The target was HNS binding protein, or possibly one domain of it, with this sequence: MTFAEELRQIAKESQDKVANDFISIFRKVAIAAAENGKDAVNMAVSEKEYEEGNRAKISEFLRAEKFTSFTWNYDWQESKPMLYVKF

The site was a largely helical surface with adjoining strand and loop residues. The starting binder was a 123-residue nanobody, numbered here sequentially along its chain: EVQLLESGGGEVQPGGSLRLSCAASGFTFSDYPMSWYRQAPGKQREWVSTIDEGGLTYYAESVKGRFTISRDNAKNTLYLQMSSLRAEDTAVYYCAKEPKSGSPTGYEDEDYWGQGTLVTVKP

Predicted complex (target, then binder):
Amino acid sequence: MTFAEELRQIAKESQDKVANDFISIFRKVAIAAAENGKDAVNMAVSEKEYEEGNRAKISEFLRAEKFTSFTWNYDWQESKPMLYVKF
Amino acid sequence: EVQLLESGGGEVQPGGSLRLSCAASGFTFSDYPMSWYRQAPGKQREWVSTIDEGGLTYYAESVKGRFTISRDNAKNTLYLQMSSLRAEDTAVYYCAKEPKSGSPTGYEDEDYWGQGTLVTVKP
Repeated sequence: MTFAEELRQIAKESQDKVANDFISIFRKVAIAAAENGKDAVNMAVSEKEYEEGNRAKISEFLRAEKFTSFTWNYDWQESKPMLYVKF
Repeated sequence: EVQLLESGGGEVQPGGSLRLSCAASGFTFSDYPMSWYRQAPGKQREWVSTIDEGGLTYYAESVKGRFTISRDNAKNTLYLQMSSLRAEDTAVYYCAKEPKSGSPTGYEDEDYWGQGTLVTVKP
């Protein structure tokens, strides 16, 4: 393993941890919305999840799970990043 | 050993308010996401709300705007402020320690629950 390969592995492991945190809470929020008759969620995400590399990883997960309509937004009134997912 | 002790339940009229508390011990409270769940008679346990280690909050659609989750890491205590209570909110409410941040989705640690506190909203 080259040093560059090692650095890429470290970065991947960090992004996997962030994605796991997102998946855990997303499942709860989405299931509750579906049980309440909704066809979408609009949820806050952490600043860490909103970082470009982490957003890319989360978006990859959403596509792999067949969520084809989702949008990253910023709520300027509440000063927090948001993720909208239609299902 | 992990211990979670809920309190604050009781009877209330529709539209009323209650504040639930959960005293936690046996783990580093500030390192873990914490949740509230509830179970009505004859129904499956349902997720109510989560607060993560950094204080970001999430709510089930059915309670959004009426319930507020919070934590006091200095007191190792989780709270749920409930307002605008409805008959369908009647349930035993449970405090839960969620898996540590970064854990795989394999659901390790999700089995730590309190004994529950009963909330009854009169019809």

Nothing was tested at the bench, so every structure and outcome below is a prediction.

In the starting model, the binder's CDR2 placed Thr50 against target Ile25, Leu56 against Ala44, Val45 and Ser46, and Tyr58 against Ile25, Val29 and Met43. From the framework, Trp47 covered target Lys28, Val29 and Ala32, while Glu61 met Asn36 and Lys38. In CDR3, Glu98 formed a salt bridge with target Lys28, and Ser101 and the Gly102 backbone hydrogen-bonded to target Asp21.

## Trial 1: Y58S

Our calculations indicated that Y58S strongly disfavored complex formation. The tyrosine had covered a hydrophobic patch of target Ile25, Val29 and Met43, and the variant could not be placed reliably. A small, polar serine probably left that patch uncovered.

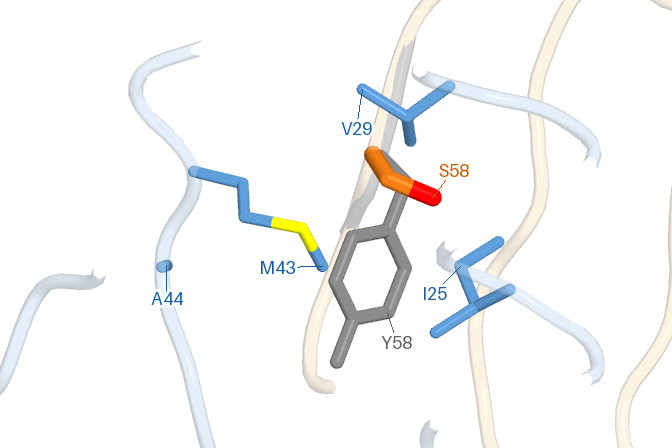
Y58S overlaid on the earlier pose near Ile25, Val29 and Met43, with the old side chain gray, the new one orange and target residues blue. Throughout, dashed lines are the polar contacts of just the one model drawn; the text counts only contacts that most of the models share.

## Trial 2: L56D and Y58R

Modeling suggested that, with L56D and Y58R, the binder lost affinity. No trustworthy binding geometry emerged. Both changes put charges where CDR2 had met mostly nonpolar surface, and burying a charge is costly, though their separate effects were unresolved.

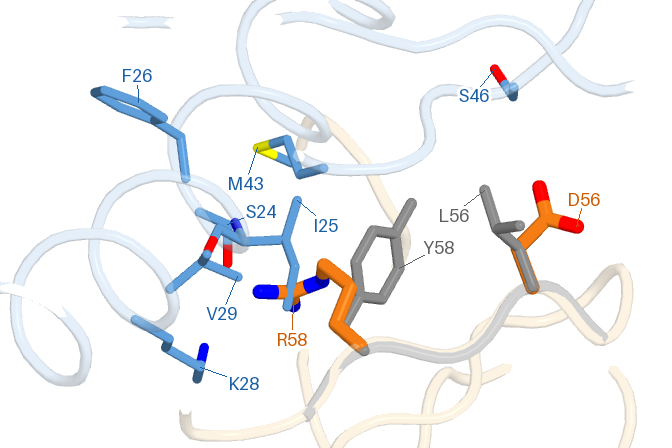
L56D and Y58R overlaid on the earlier pose near target Ile25, Val29, Met43 and Ser46.

## Trial 3: G102K and T105Y

Here G102K with T105Y sharply lowered predicted binding. Binder Gly102 had bonded to target Asp21 through its backbone, whereas Thr105 had no lasting partner. The variant had no dependable placement, perhaps because the bulkier residues disturbed the shape of CDR3.

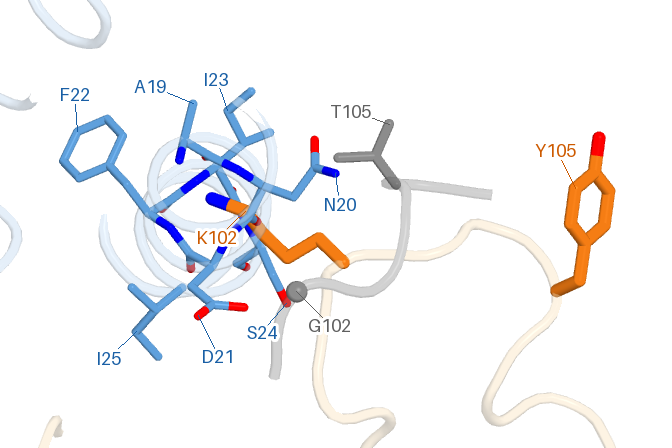
G102K and T105Y overlaid on the earlier pose near target Asn20, Asp21 and Ile23.

## Trial 4: G102Q and T105V

The calculations indicated that G102Q with T105V weighed heavily against complex formation. Again the binding geometry was uncertain. Both CDR3 pairs removed Gly102, hinting that the loop needed glycine's small size or backbone freedom, but that position was never changed alone.

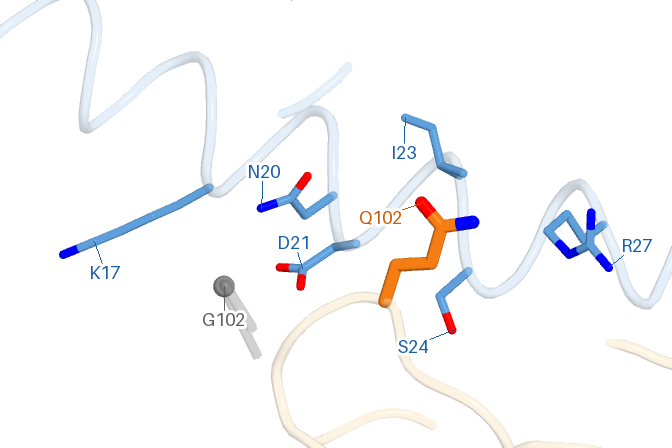
G102Q overlaid on the earlier pose near target Asn20, Asp21 and Ser24.

## Trial 5: T105I

Upon T105I, the modeled binder gained affinity. Where threonine had made no consistent contact, isoleucine rested against target Asn20 and Ile23. Its larger, nonpolar side chain plausibly let CDR3 bury more surface. This variant replaced the start as the current lead.

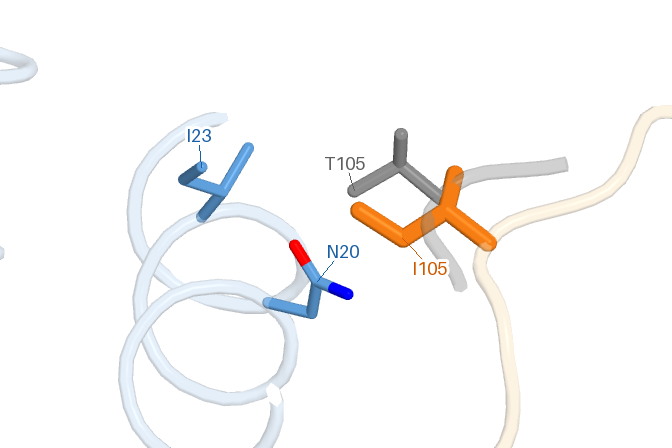
T105I beside target Asn20 and Ile23.

## Trial 6: Y58L and I105E

Together, Y58L and I105E greatly reduced predicted binding. The binder gave up both the ring over target Ile25, Val29 and Met43 and the hydrophobic side chain beside target Ile23, and no reliable complex was found. Either loss could have contributed.

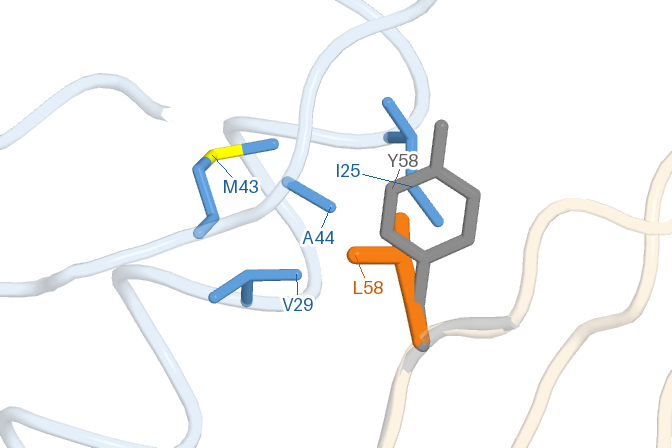
Y58L overlaid on the earlier pose near target Ile25, Val29 and Met43.

## Trial 7: Y58F

Our calculations indicated that Y58F strongly disfavored association. Phenylalanine kept the ring that had covered target Ile25, Val29 and Met43, yet the variant's placement was uncertain. This suggested a role for the tyrosine hydroxyl, although the current lead's contacts did not explain it.

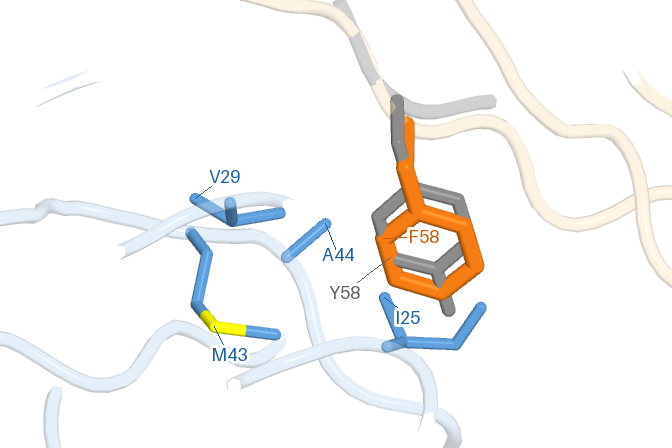
Y58F beside target Ile25, Val29, Met43 and Ala44.

## Trial 8: Y58L

Modeling suggested that, with Y58L alone, the binder lost much of its affinity. Even with binder Ile105 intact, no convincing pose emerged. Hydrophobicity alone apparently could not replace tyrosine's fit against the target patch.

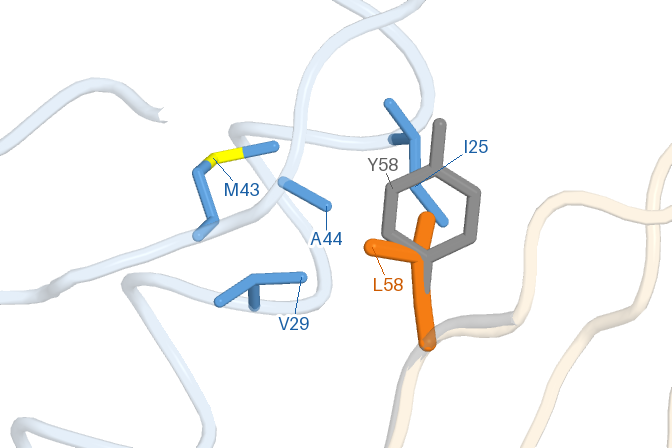
Y58L superimposed on the earlier pose beside target Ile25, Val29, Met43 and Ala44.

## Trial 9: S35N and D52K

Here S35N with D52K raised predicted binding. CDR1 position 35 only grazed target Lys28, before and after. In CDR2, Asp52 had lacked a stable partner, whereas Lys52 lay against target Ile25 and formed a salt bridge with Glu49. Lysine seemed suited to both, with its hydrocarbon stem and positive tip, although neither change was tried alone.

Elsewhere, binder Tyr58 gained a hydrogen bond to the target's Ala44 backbone, and target Lys28 gained a salt bridge with binder Glu110 while losing a hydrogen bond from binder Tyr37. Both changes joined T105I in the current lead.

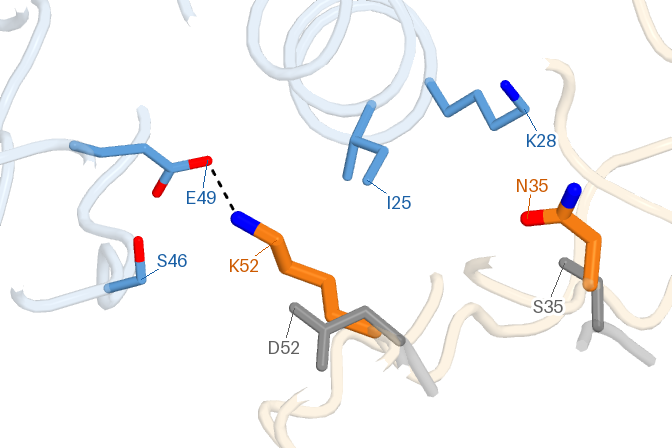
S35N and D52K with target Ile25, Lys28, Ser46 and Glu49.

## Trial 10: Y58M and S103D

By our calculations, Y58M with S103D disfavored complex formation. Methionine still reached target Ile25 and Val29, but lost Met43 and the Ala44 hydrogen bond. CDR3 position 103 lost its light touch on target Asn20, and binder Glu110 parted from target Lys28. Poorer coverage of the hydrophobic patch may have contributed.

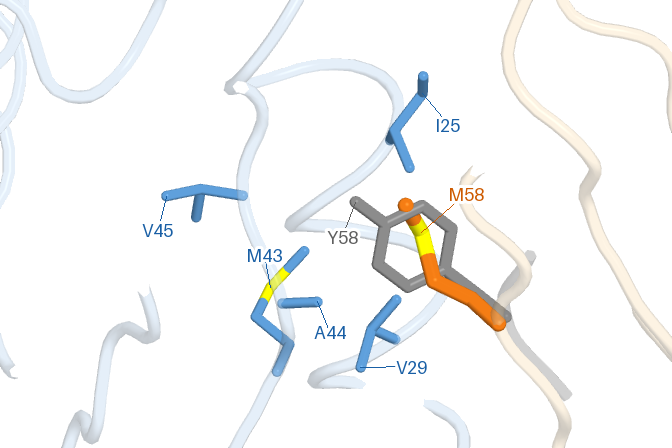
Y58M beside target Ile25, Val29, Met43 and Ala44.

## Trial 11: L56N and Y107D

With L56N and Y107D, modeled affinity fell steeply. Leucine had sat against target Ala44, Val45 and Ser46, while asparagine merely brushed Ser46. CDR3 position 107 lost a faint contact with target Arg27. Binder Lys52 also left target Ile25 and Glu49 to pair with Asp21, suggesting a wider disturbance of CDR2.

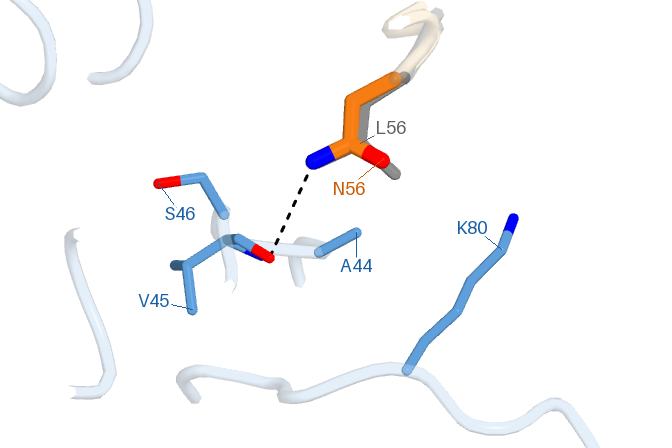
L56N beside target Ala44, Val45, Ser46 and Lys80.

## Trial 12: K100N

Here K100N kept predicted binding about steady. This CDR3 lysine had only skimmed target Asp21, and asparagine made no persistent contact, so little seemed to depend on it. The change was not carried forward.

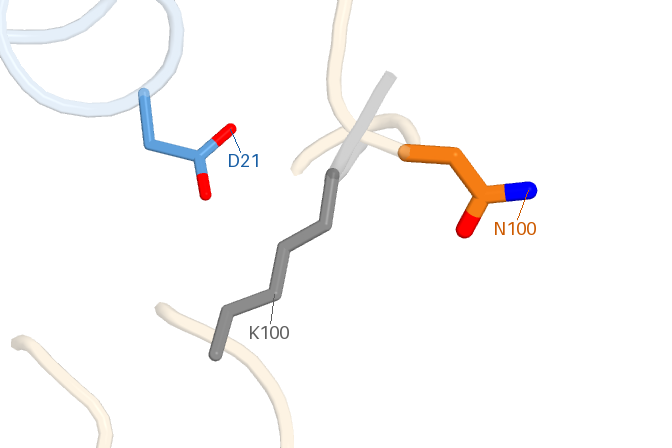
K100N near target Asp21.

## Trial 13: K52D and K100I

Our calculations indicated that K52D with K100I strongly disfavored binding. Binder Asp52 put a negative charge near target Glu49, presumably turning attraction into repulsion, while Ile100 found no partner. The binder shifted, losing its Glu110 salt bridge to target Lys28. New contacts from binder Asp31 and Glu53 to target Lys17, and from binder Pro33 to target Asp21, evidently did not compensate.

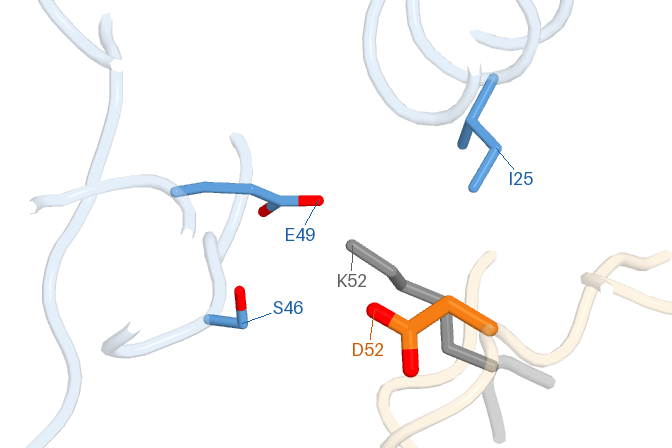
K52D beside target Ile25, Ser46 and Glu49.

## Trial 14: K100G and Y107D

Modeling suggested that, upon K100G and Y107D, the binder roughly retained its affinity. Only marginal contacts with target Asp21 and Arg27 disappeared, and the current lead stayed in place. Tolerance of Y107D here pointed to L56N as the likelier cause of the drop in trial 11.

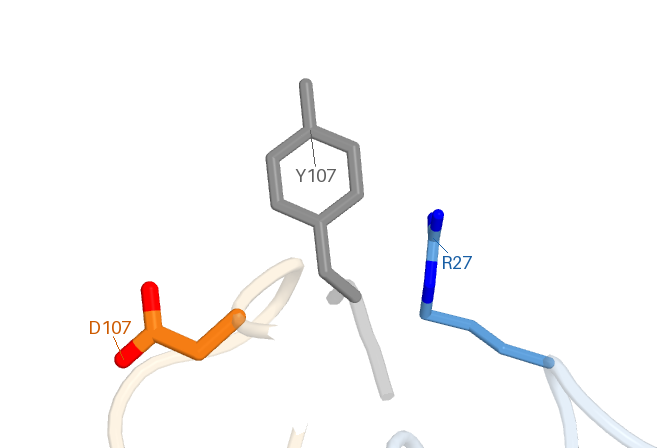
Y107D near target Arg27.

## Trial 15: K52Y and E110D

Combining K52Y and E110D lowered predicted binding. Tyrosine stayed against target Ile25 but could not form a salt bridge with Glu49, and aspartate, perhaps too short, no longer paired with target Lys28. Binder Leu56 also lost target Ala44, while binder Glu46 came near the like-charged target Glu35. The cost could not be assigned to either change alone.

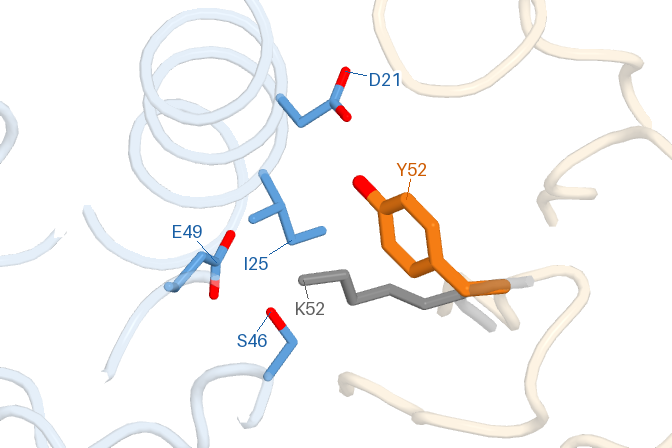
K52Y beside target Asp21, Ile25, Ser46 and Glu49.

## Trial 16: P33A and Y107P

The calculations indicated that P33A with Y107P favored complex formation. In CDR1, alanine only brushed target Ile25, where proline had nestled, and binder Pro107 lost tyrosine's glancing contact with target Arg27. These contacts did not explain the gain, though altered loop conformations might have. Both changes entered the current lead.

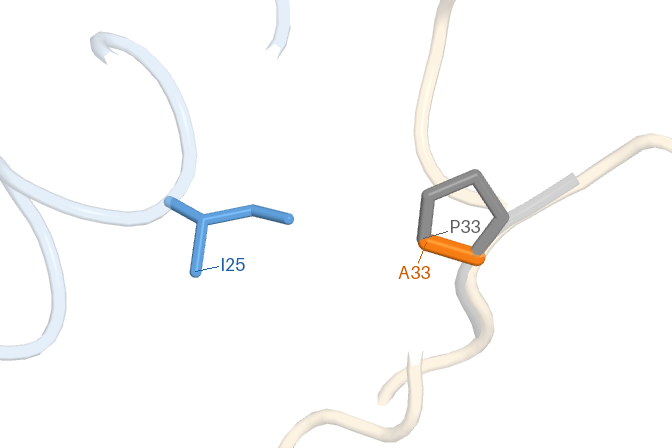
P33A beside target Ile25.

## Trial 17: K52Q and Y58V

Upon K52Q and Y58V, the binder was predicted to lose a great deal of affinity. Glutamine only grazed target Ile25, Ser46 and Glu49, with no salt bridge. Valine kept target Ile25 and Val29 but lost Met43 and the Ala44 hydrogen bond, and binder Leu56 lost a contact with target Lys80. Together, the changes appeared to loosen CDR2.

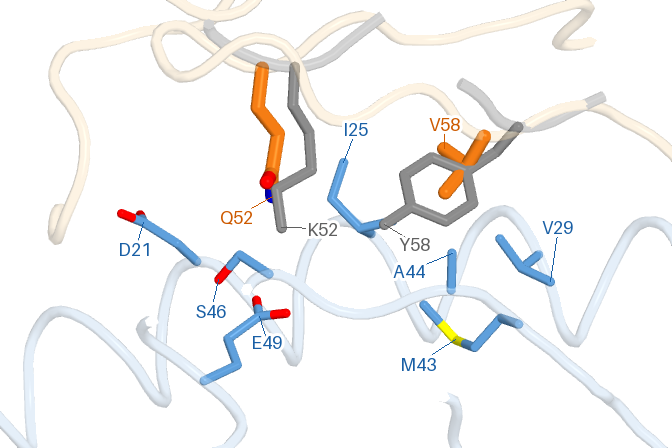
K52Q and Y58V with target Ile25, Val29, Met43, Ala44 and Glu49.

## What the target wanted

The best design came from trial 16 and was predicted to bind far better than the start. It carried P33A, S35N, D52K, T105I and Y107P: EVQLLESGGGEVQPGGSLRLSCAASGFTFSDYAMNWYRQAPGKQREWVSTIKEGGLTYYAESVKGRFTISRDNAKNTLYLQMSSLRAEDTAVYYCAKEPKSGSPIGPEDEDYWGQGTLVTVKP

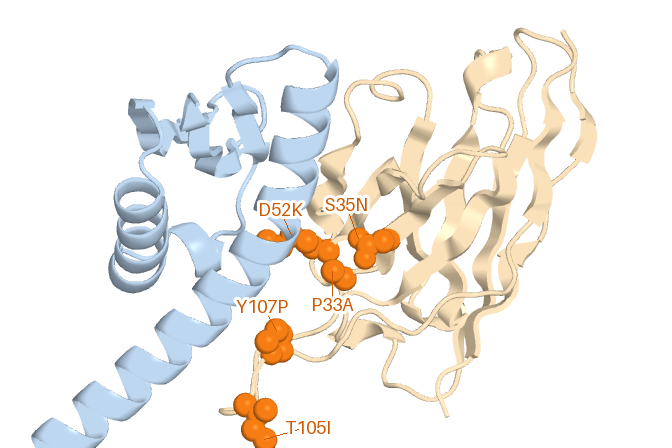
The final complex, with the target pale blue, the binder pale orange and side chains differing from the start as orange spheres.

The predictions favored a CDR2 that combined hydrophobic coverage with well-placed polar groups. That meant tyrosine at 58 over target Ile25, Val29 and Met43, with a hydrogen bond to Ala44, nonpolar leucine at 56 along target Ala44 to Ser46, and lysine at 52 reaching target Glu49. Binder Trp47, Thr50 and Glu61 supplied further packing but were never varied.

In CDR3, the favored design paired Glu98 and Glu110 with target Lys28 and bonded the Ser101 backbone to target Asp21. Isoleucine was preferred to threonine at 105, although its packing was not among the final model's main contacts. Binder positions 100 and 107 appeared more forgiving.

The predictions argued against replacing binder Tyr58, even with phenylalanine. More tentatively, because the evidence came from paired changes, they also discouraged polar residues at 56, removing the positive charge at 52, shortening Glu110 and giving up Gly102.